# Exploring a minibinder against a bacterial four helix bundle protein

The target was a four helix bundle protein from bacteria.

Target sequence: MQNDKSKFKDEFKRRIYRFALEIIRFIDELPKGNTCKIIGNQLLRSATSIGANIIEASAASSRKDYTNFFNYSLKSANETKFWLALLRDSGKADKDRTNILLKETNEIANILASSILTLKGKR

Starting binder sequence: MKEKVYKVGNYTVTLYFDEDEPDSEDAERKIVVEGDDGVLELTLEGLTLKEAYELVEAILSVLRKQ

Computed backbone of the complex, before any changes:
């Protein structure tokens, strides 16, 4: 039987998974060219790593390891924000669509940062 | 291990690379962007040295507009 805390974690994992699917679609629709290919490959890695690290956290053997996987996920979310901003600000991607993805990335990063503070006893 | 440092406005961009395997896509490369809002380490995967330089130039081009 799933409690409210477990239900929130499952919903968060699903949100991150859907975000990764949106990123993949976004990458597939980027302009052709070497710059978009290079940035797109880095964006794909960082965006999918957000979820991969949260899944790894589920197998953690200690609170320290659990917190470390959340730190890695947050690092990946910050990398994802950088690549998205780079594509927007270089004129390679549609500004409005990219801003929607940036907003979602920021919300995911904020949840991760808040979770880390709680795990460290700072909240 | 080598590093090349670029300064644009309040940003410092550093590329870390190894000269010995410029065509390798498996060689470890990193970009560190330092700015007013902190430090971001970008781990590069699947890039040749030439592609890493192209990525740095794209970053610098955007930062020059800031």
């Amino acid at each position: 039987m799933q409690n409210d805390k477990s239900k929130f974690k499952d919903e968060f994992k699903r949100r991150i998974y859907r975000f990764a699917l949106e990123i993949i679609r976004f990458i597939d629709e980027l302009p052709k060219g070497n710059t978009c290919k290079i940035i797109g490959n880095q964006l794909l890695r960082s965006a999918t790593s957000i979820g991969a690290n949260i899944i790894e956290a589920s197998a953690a053997s200690s609170r320290k390891d659990y917190t470390n996987f959340f730190n890695y996920s947050l690092k990946s979310a910050n990398e994802t924000k950088f690549w998205l901003a780079l594509l927007r600000d270089s004129g390679k991607a549609d500004k409005d669509r990219t801003n929607i993805l940036l907003k979602e990335t920021n919300e995911i990063a904020n949840i991760l940062a808040s979770s880390i503070l709680t795990l460290k006893g700072k909240r | 291990m080598k590093e090349k440092v670029y300064k644009v406005g309040n940003y410092t961009v550093t590329l870390y690379f190894d000269e010995d395997e410029p065509d390798s896509e498996d060689a470890e490369r990193k970009i560190v962007v330092e700015g007013d809002d902190g430090v971001l380490e970008l781990t590069l995967e699947g890039l040749t040295l030439k592609e890493a330089y192209e990525l740095v130039e794209a970053i610098l081009s955007v930062l020059r507009k800031q």

All structures and effects described here were computed rather than measured, with each outcome drawn from a comparison of predicted interfaces.

1. The first mutant changed Val62 to Arg in the binder's helix, where valine rested against the target's Leu86, Asp89 and Ser90. The replacement was predicted to be strongly deleterious. No reliable binding arrangement emerged, perhaps because a long, charged side chain could not fit where the compact valine had sat.

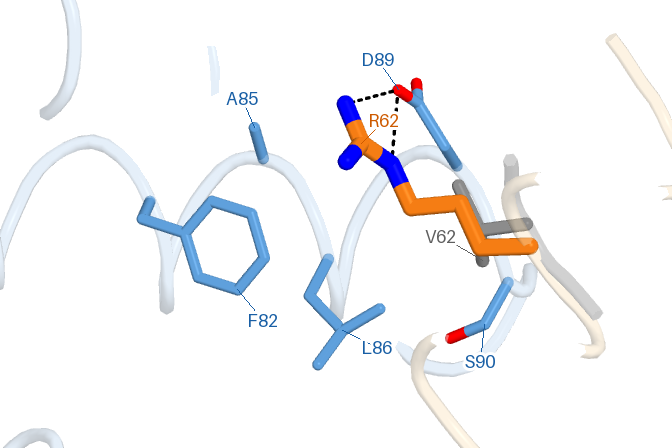
Val62 to Arg, with the old side chain in gray, the new one in orange, and target residues including Leu86, Asp89 and Ser90 in blue. Dashes in these pictures mark polar contacts in a single prediction; only those that persist from model to model count as bonds in the text.

2. Leu42 to Ile altered a residue on the binder's fourth strand that touched the target's Glu79, Phe82 and Trp83. Predicted affinity decreased. Isoleucine kept those neighbors, and binder Glu45 even gained a salt bridge to target Arg45, so the contacts did not explain the loss.

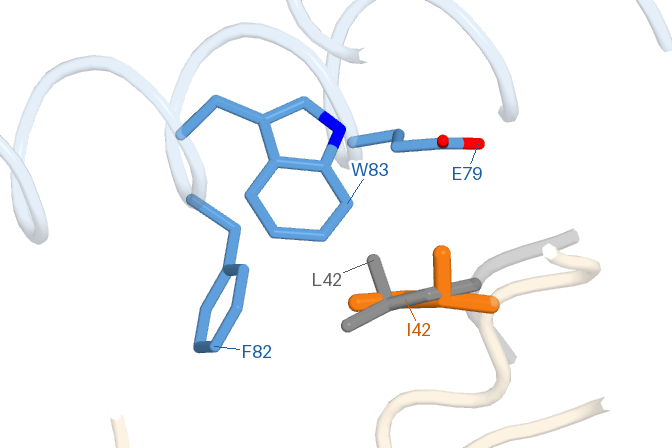
Leu42 to Ile beside target Glu79, Phe82 and Trp83.

3. This mutant combined Leu44 to Thr, Leu47 to Ser and Ile59 to Asp. On the target, strand residue Leu44 had touched Trp83, loop residue Leu47 had met Ile38 and Gln42, and helix residue Ile59 had covered Phe82 and Leu86. It came out far behind in the prediction and could not be placed with confidence. Making these hydrophobic contacts polar probably undermined the interface, though no single replacement could be blamed.

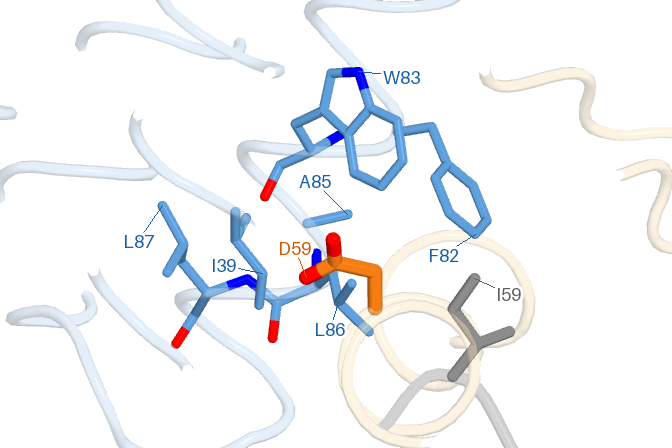
Ile59 to Asp, overlaid on the earlier design's pose, near target Phe82, Trp83 and Leu86.

4. Gln66 to Leu changed the binder's terminal residue, which only grazed target Asp89. The predicted effect was negative. Leucine found no lasting partner. A polar residue may suit this edge better, but such a faint contact offered little explanation.

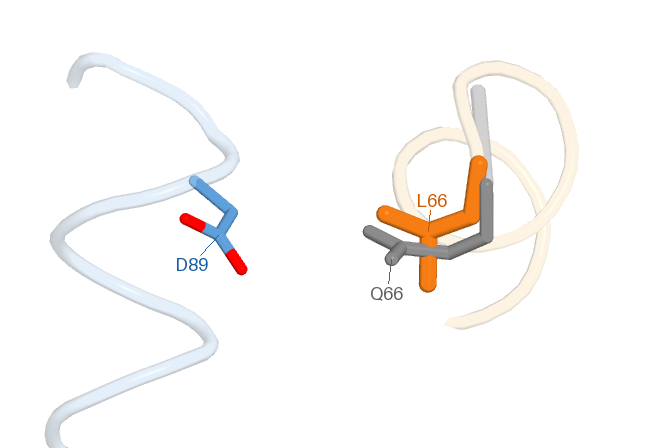
Gln66 to Leu near target Asp89.

5. Ile59 to Leu reshaped the helix side chain lying against target Phe82 and Leu86. The mutant was predicted to bind much more weakly, with no dependable bound structure. Since both residues are hydrophobic and equal in size, the position of the branch probably mattered.

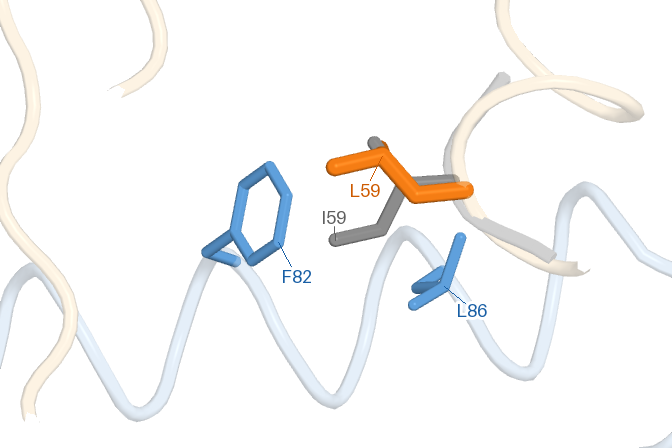
Ile59 to Leu beside target Phe82 and Leu86.

6. Glu51 to Asp shortened an acidic helix residue that leaned on target Ile38. Predicted affinity increased, and this became the working design. Aspartate kept that contact and added a hydrogen bond to target Asn34, while binder Glu54 gained packing against Asn34 and hydrogen bonds to the side chain and backbone of target Thr35. The shorter side chain apparently let this polar cluster fit together more closely.

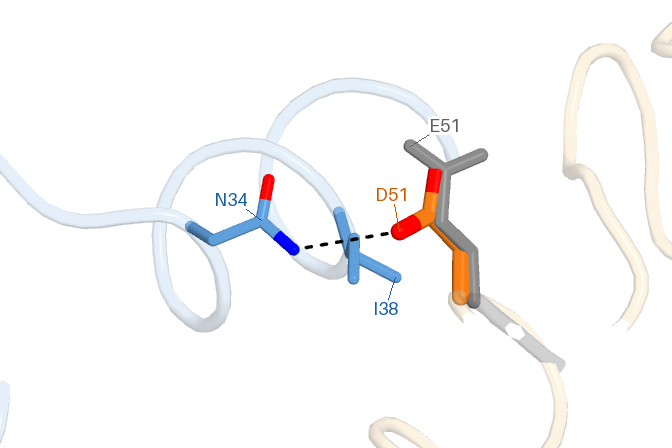
Glu51 to Asp beside target Asn34 and Ile38.

7. Leu47 to Ile changed the loop residue nestled against target Ile38 and Gln42. It was predicted to be beneficial and joined Asp51 in the working design. Isoleucine only brushed those same residues, leaving the gain without an obvious explanation in the contacts.

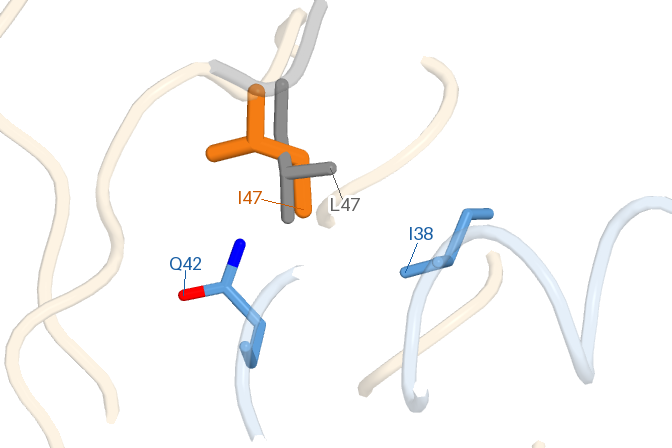
Leu47 to Ile near target Ile38 and Gln42.

8. Leu55 to Ala trimmed a helix side chain that contacted target Ile38 and Trp83. The mutant came out behind in the prediction. Alanine scarcely reached Ile38 and lost Trp83, and binder Asp51 lost its hydrogen bond to target Asn34. A larger hydrophobic residue probably filled this space and steadied the nearby polar contacts.

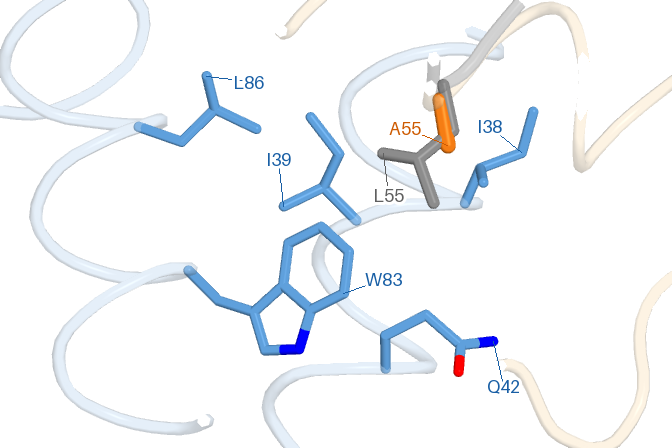
Leu55 to Ala among target residues including Ile38, Ile39 and Trp83.

9. Leu42 to Phe, Glu45 to Ile and Asp51 to Asn were made together. Leu42 had touched target Glu79, Phe82 and Trp83, and Asp51 had engaged target Asn34 and Ile38. Loop residue Glu45 had hydrogen bonded through its backbone to target Gln42, while packing and forming a salt bridge with target Arg45. The combination was predicted to be deleterious. Phe42 and Asn51 retained their partners, but Ile45 merely skimmed Gln42. Binder Val33 also lost target Phe82, and binder Glu54 lost its bond to the backbone of target Thr35. The missing Glu45 interactions may have contributed, though their effect was not isolated.

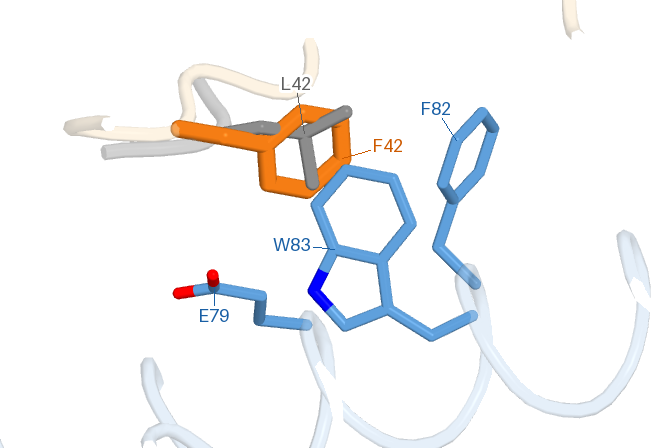
Leu42 to Phe beside target Glu79, Phe82 and Trp83.

10. Lys4 to Glu reversed a charge on the binder's first strand, at a position with no persistent target contact. It was predicted to be neutral and was not kept. Glutamate also found no partner, which probably explained the indifference.

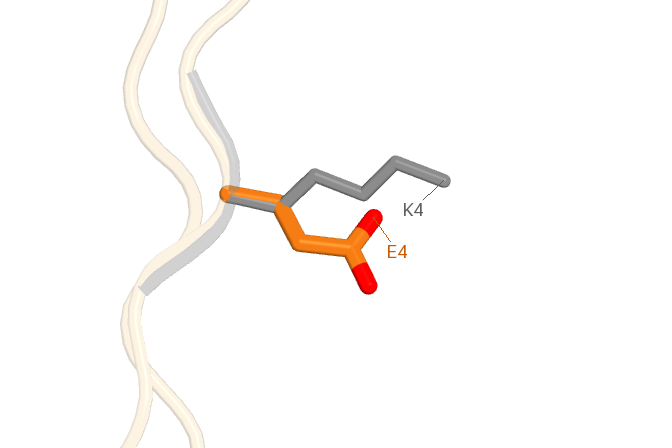
Lys4 to Glu, with no target residue close enough to draw.

11. Leu55 to Ile moved the branch in the side chain facing target Ile38 and Trp83. Predicted affinity was essentially unchanged, so the working design kept leucine. Isoleucine preserved both contacts, and binder Glu54 gained packing against target Thr35. Either shape seemed able to fill this space.

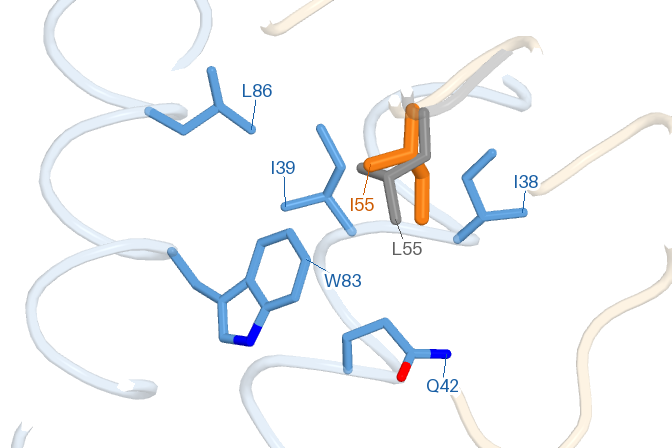
Leu55 to Ile near target Ile38, Gln42 and Trp83.

12. The next mutant combined Lys7 to Arg, Leu55 to Ile and Leu63 to Phe. Leu55 had touched target Ile38 and Trp83, whereas Lys7 on the first strand and Leu63 in the helix had no regular target partners. It was predicted to bind more tightly, and all three replacements entered the working design. Arg7 made no stable contact, Ile55 kept the existing ones, and Phe63 lightly touched target Phe82. Because Ile55 alone had been neutral, the gain probably involved one or both of the other replacements.

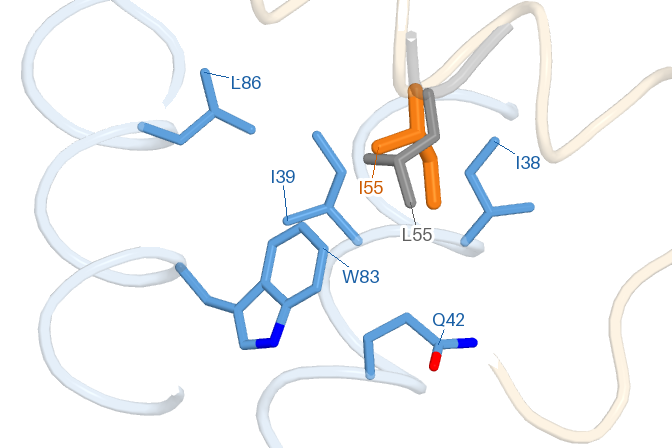
Leu55 to Ile with target Ile38, Trp83 and Leu86 among its surroundings.

13. Leu42 to Tyr put an aromatic ring where leucine met target Glu79, Phe82 and Trp83. The predicted effect was negative. Tyrosine lost Trp83, binder Val33 lost Phe82, and the backbone of binder Thr43 lost a hydrogen bond to Glu79. The bulkier side chain may have disturbed how the strands sat on the target.

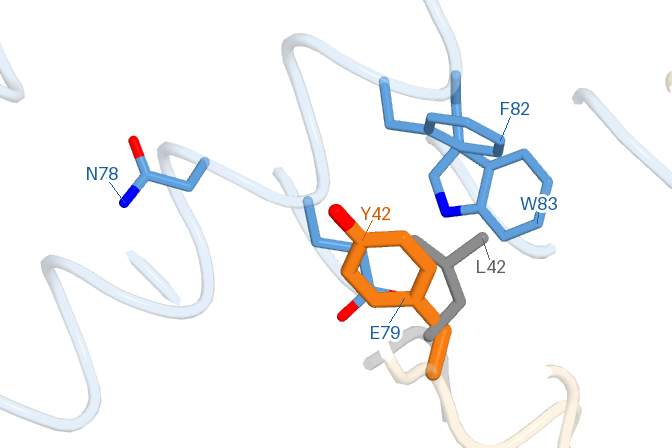
Leu42 to Tyr beside target Asn78, Glu79, Phe82 and Trp83.

14. Thr43 to Asn, Gly46 to Trp and Ile55 to Val came as a set. Strand residue Thr43 had bonded through its backbone to target Glu79, loop residue Gly46 had no consistent contact, and Ile55 had touched target Ile38 and Trp83. Predicted affinity decreased sharply. The Asn43 backbone bonded to target Arg45 instead, Trp46 found no steady partner, Val55 kept both neighbors, and binder Ile47 settled against Ile38. These contacts did not account for the drop, although replacing a flexible glycine might have strained the loop.

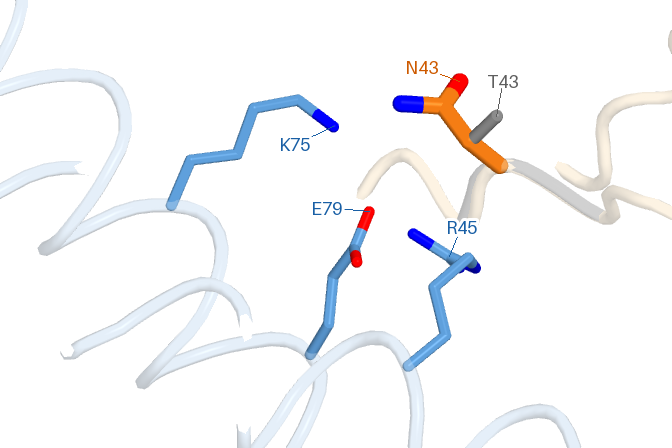
Thr43 to Asn near target Arg45, Lys75 and Glu79.

15. Asp51 to Leu placed a hydrophobic side chain where aspartate touched target Ile38 and hydrogen bonded to target Asn34. The mutant came out far behind in the prediction. Leucine kept Ile38 but could not make the bond, and binder Glu54 lost its packing on Asn34 and its hydrogen bonds to target Thr35. This suggested that Asp51 supported the wider polar network.

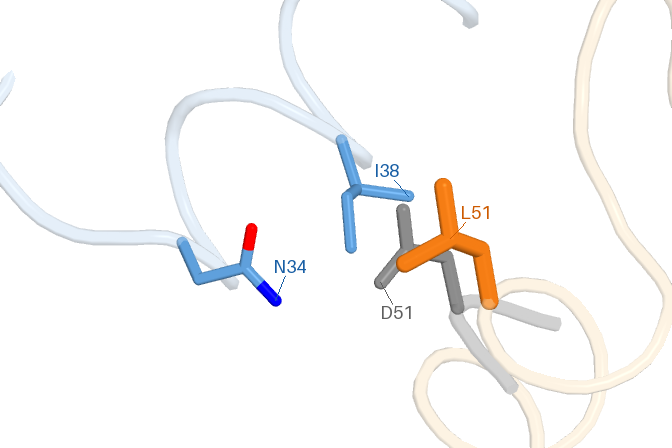
Asp51 to Leu beside target Asn34 and Ile38.

16. Leu44 to His, Ile55 to Asn and Ile59 to Tyr were tried together. On the target, Leu44 had contacted Gln42 and Trp83, Ile55 had met Ile38 and Trp83, and Ile59 had covered Phe82 and Leu86. The predicted effect was strongly negative, and no trustworthy complex emerged. Polar groups and new shapes probably disrupted the hydrophobic center, but their individual effects could not be separated.

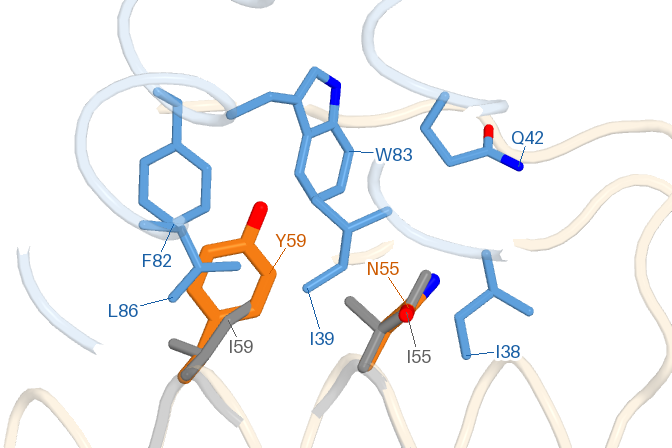
Ile55 to Asn and Ile59 to Tyr, overlaid on the earlier design's pose, near target Ile38, Phe82, Trp83 and Leu86.

17. Thr43 to Glu added a charge to the strand residue whose backbone bonded to target Glu79. The replacement was predicted to be neutral and was not adopted. The backbone bonded to target Arg45 instead, so one hydrogen bond may simply have stood in for another.

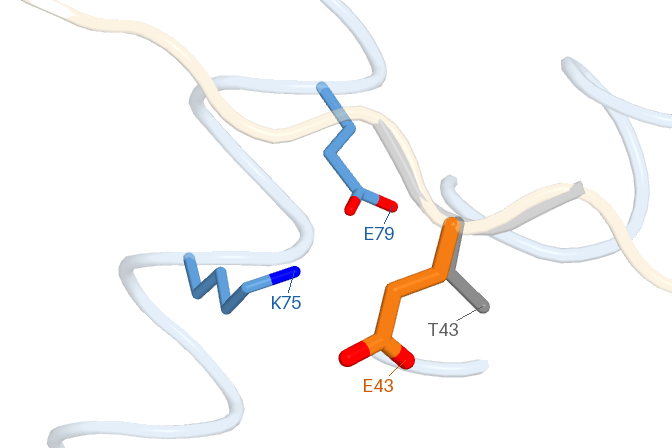
Thr43 to Glu near target Lys75 and Glu79.

The best design overall was mutant 12, carrying Lys7 to Arg, Leu47 to Ile, Glu51 to Asp, Leu55 to Ile and Leu63 to Phe. It came out far ahead of the starting binder in the prediction, with a confidently modelled interface.

Final binder sequence: MKEKVYRVGNYTVTLYFDEDEPDSEDAERKIVVEGDDGVLELTLEGITLKDAYEIVEAILSVFRKQ

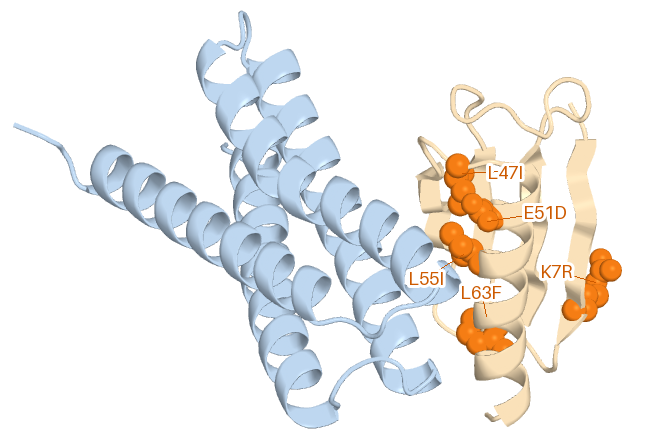
The final complex, with the target in pale blue, the binder in pale orange and the side chains that differ from the start as orange spheres.

Against this target, the predictions favored well-fitted aliphatic side chains over its Ile38, Phe82, Trp83 and Leu86. The binder supplied Val33, Leu40, Leu42 and Leu44 from its strands and Ile55, Ile59 and Val62 from its helix. Shape mattered: binder position 42 preferred leucine, position 59 and loop position 47 preferred isoleucine, and position 55 accepted either.

Around that center, the predictions favored a short hydrogen-bonding aspartate at binder position 51, working with Glu54 to engage target Asn34 and Thr35. The backbones of binder Thr43 and Glu45 added bonds to target Glu79 and Gln42. The changes to avoid in the binder were polar residues across the hydrophobic center, arginine at 62, tyrosine at 42, alanine at 55, and leucine at 51, 59 or 66.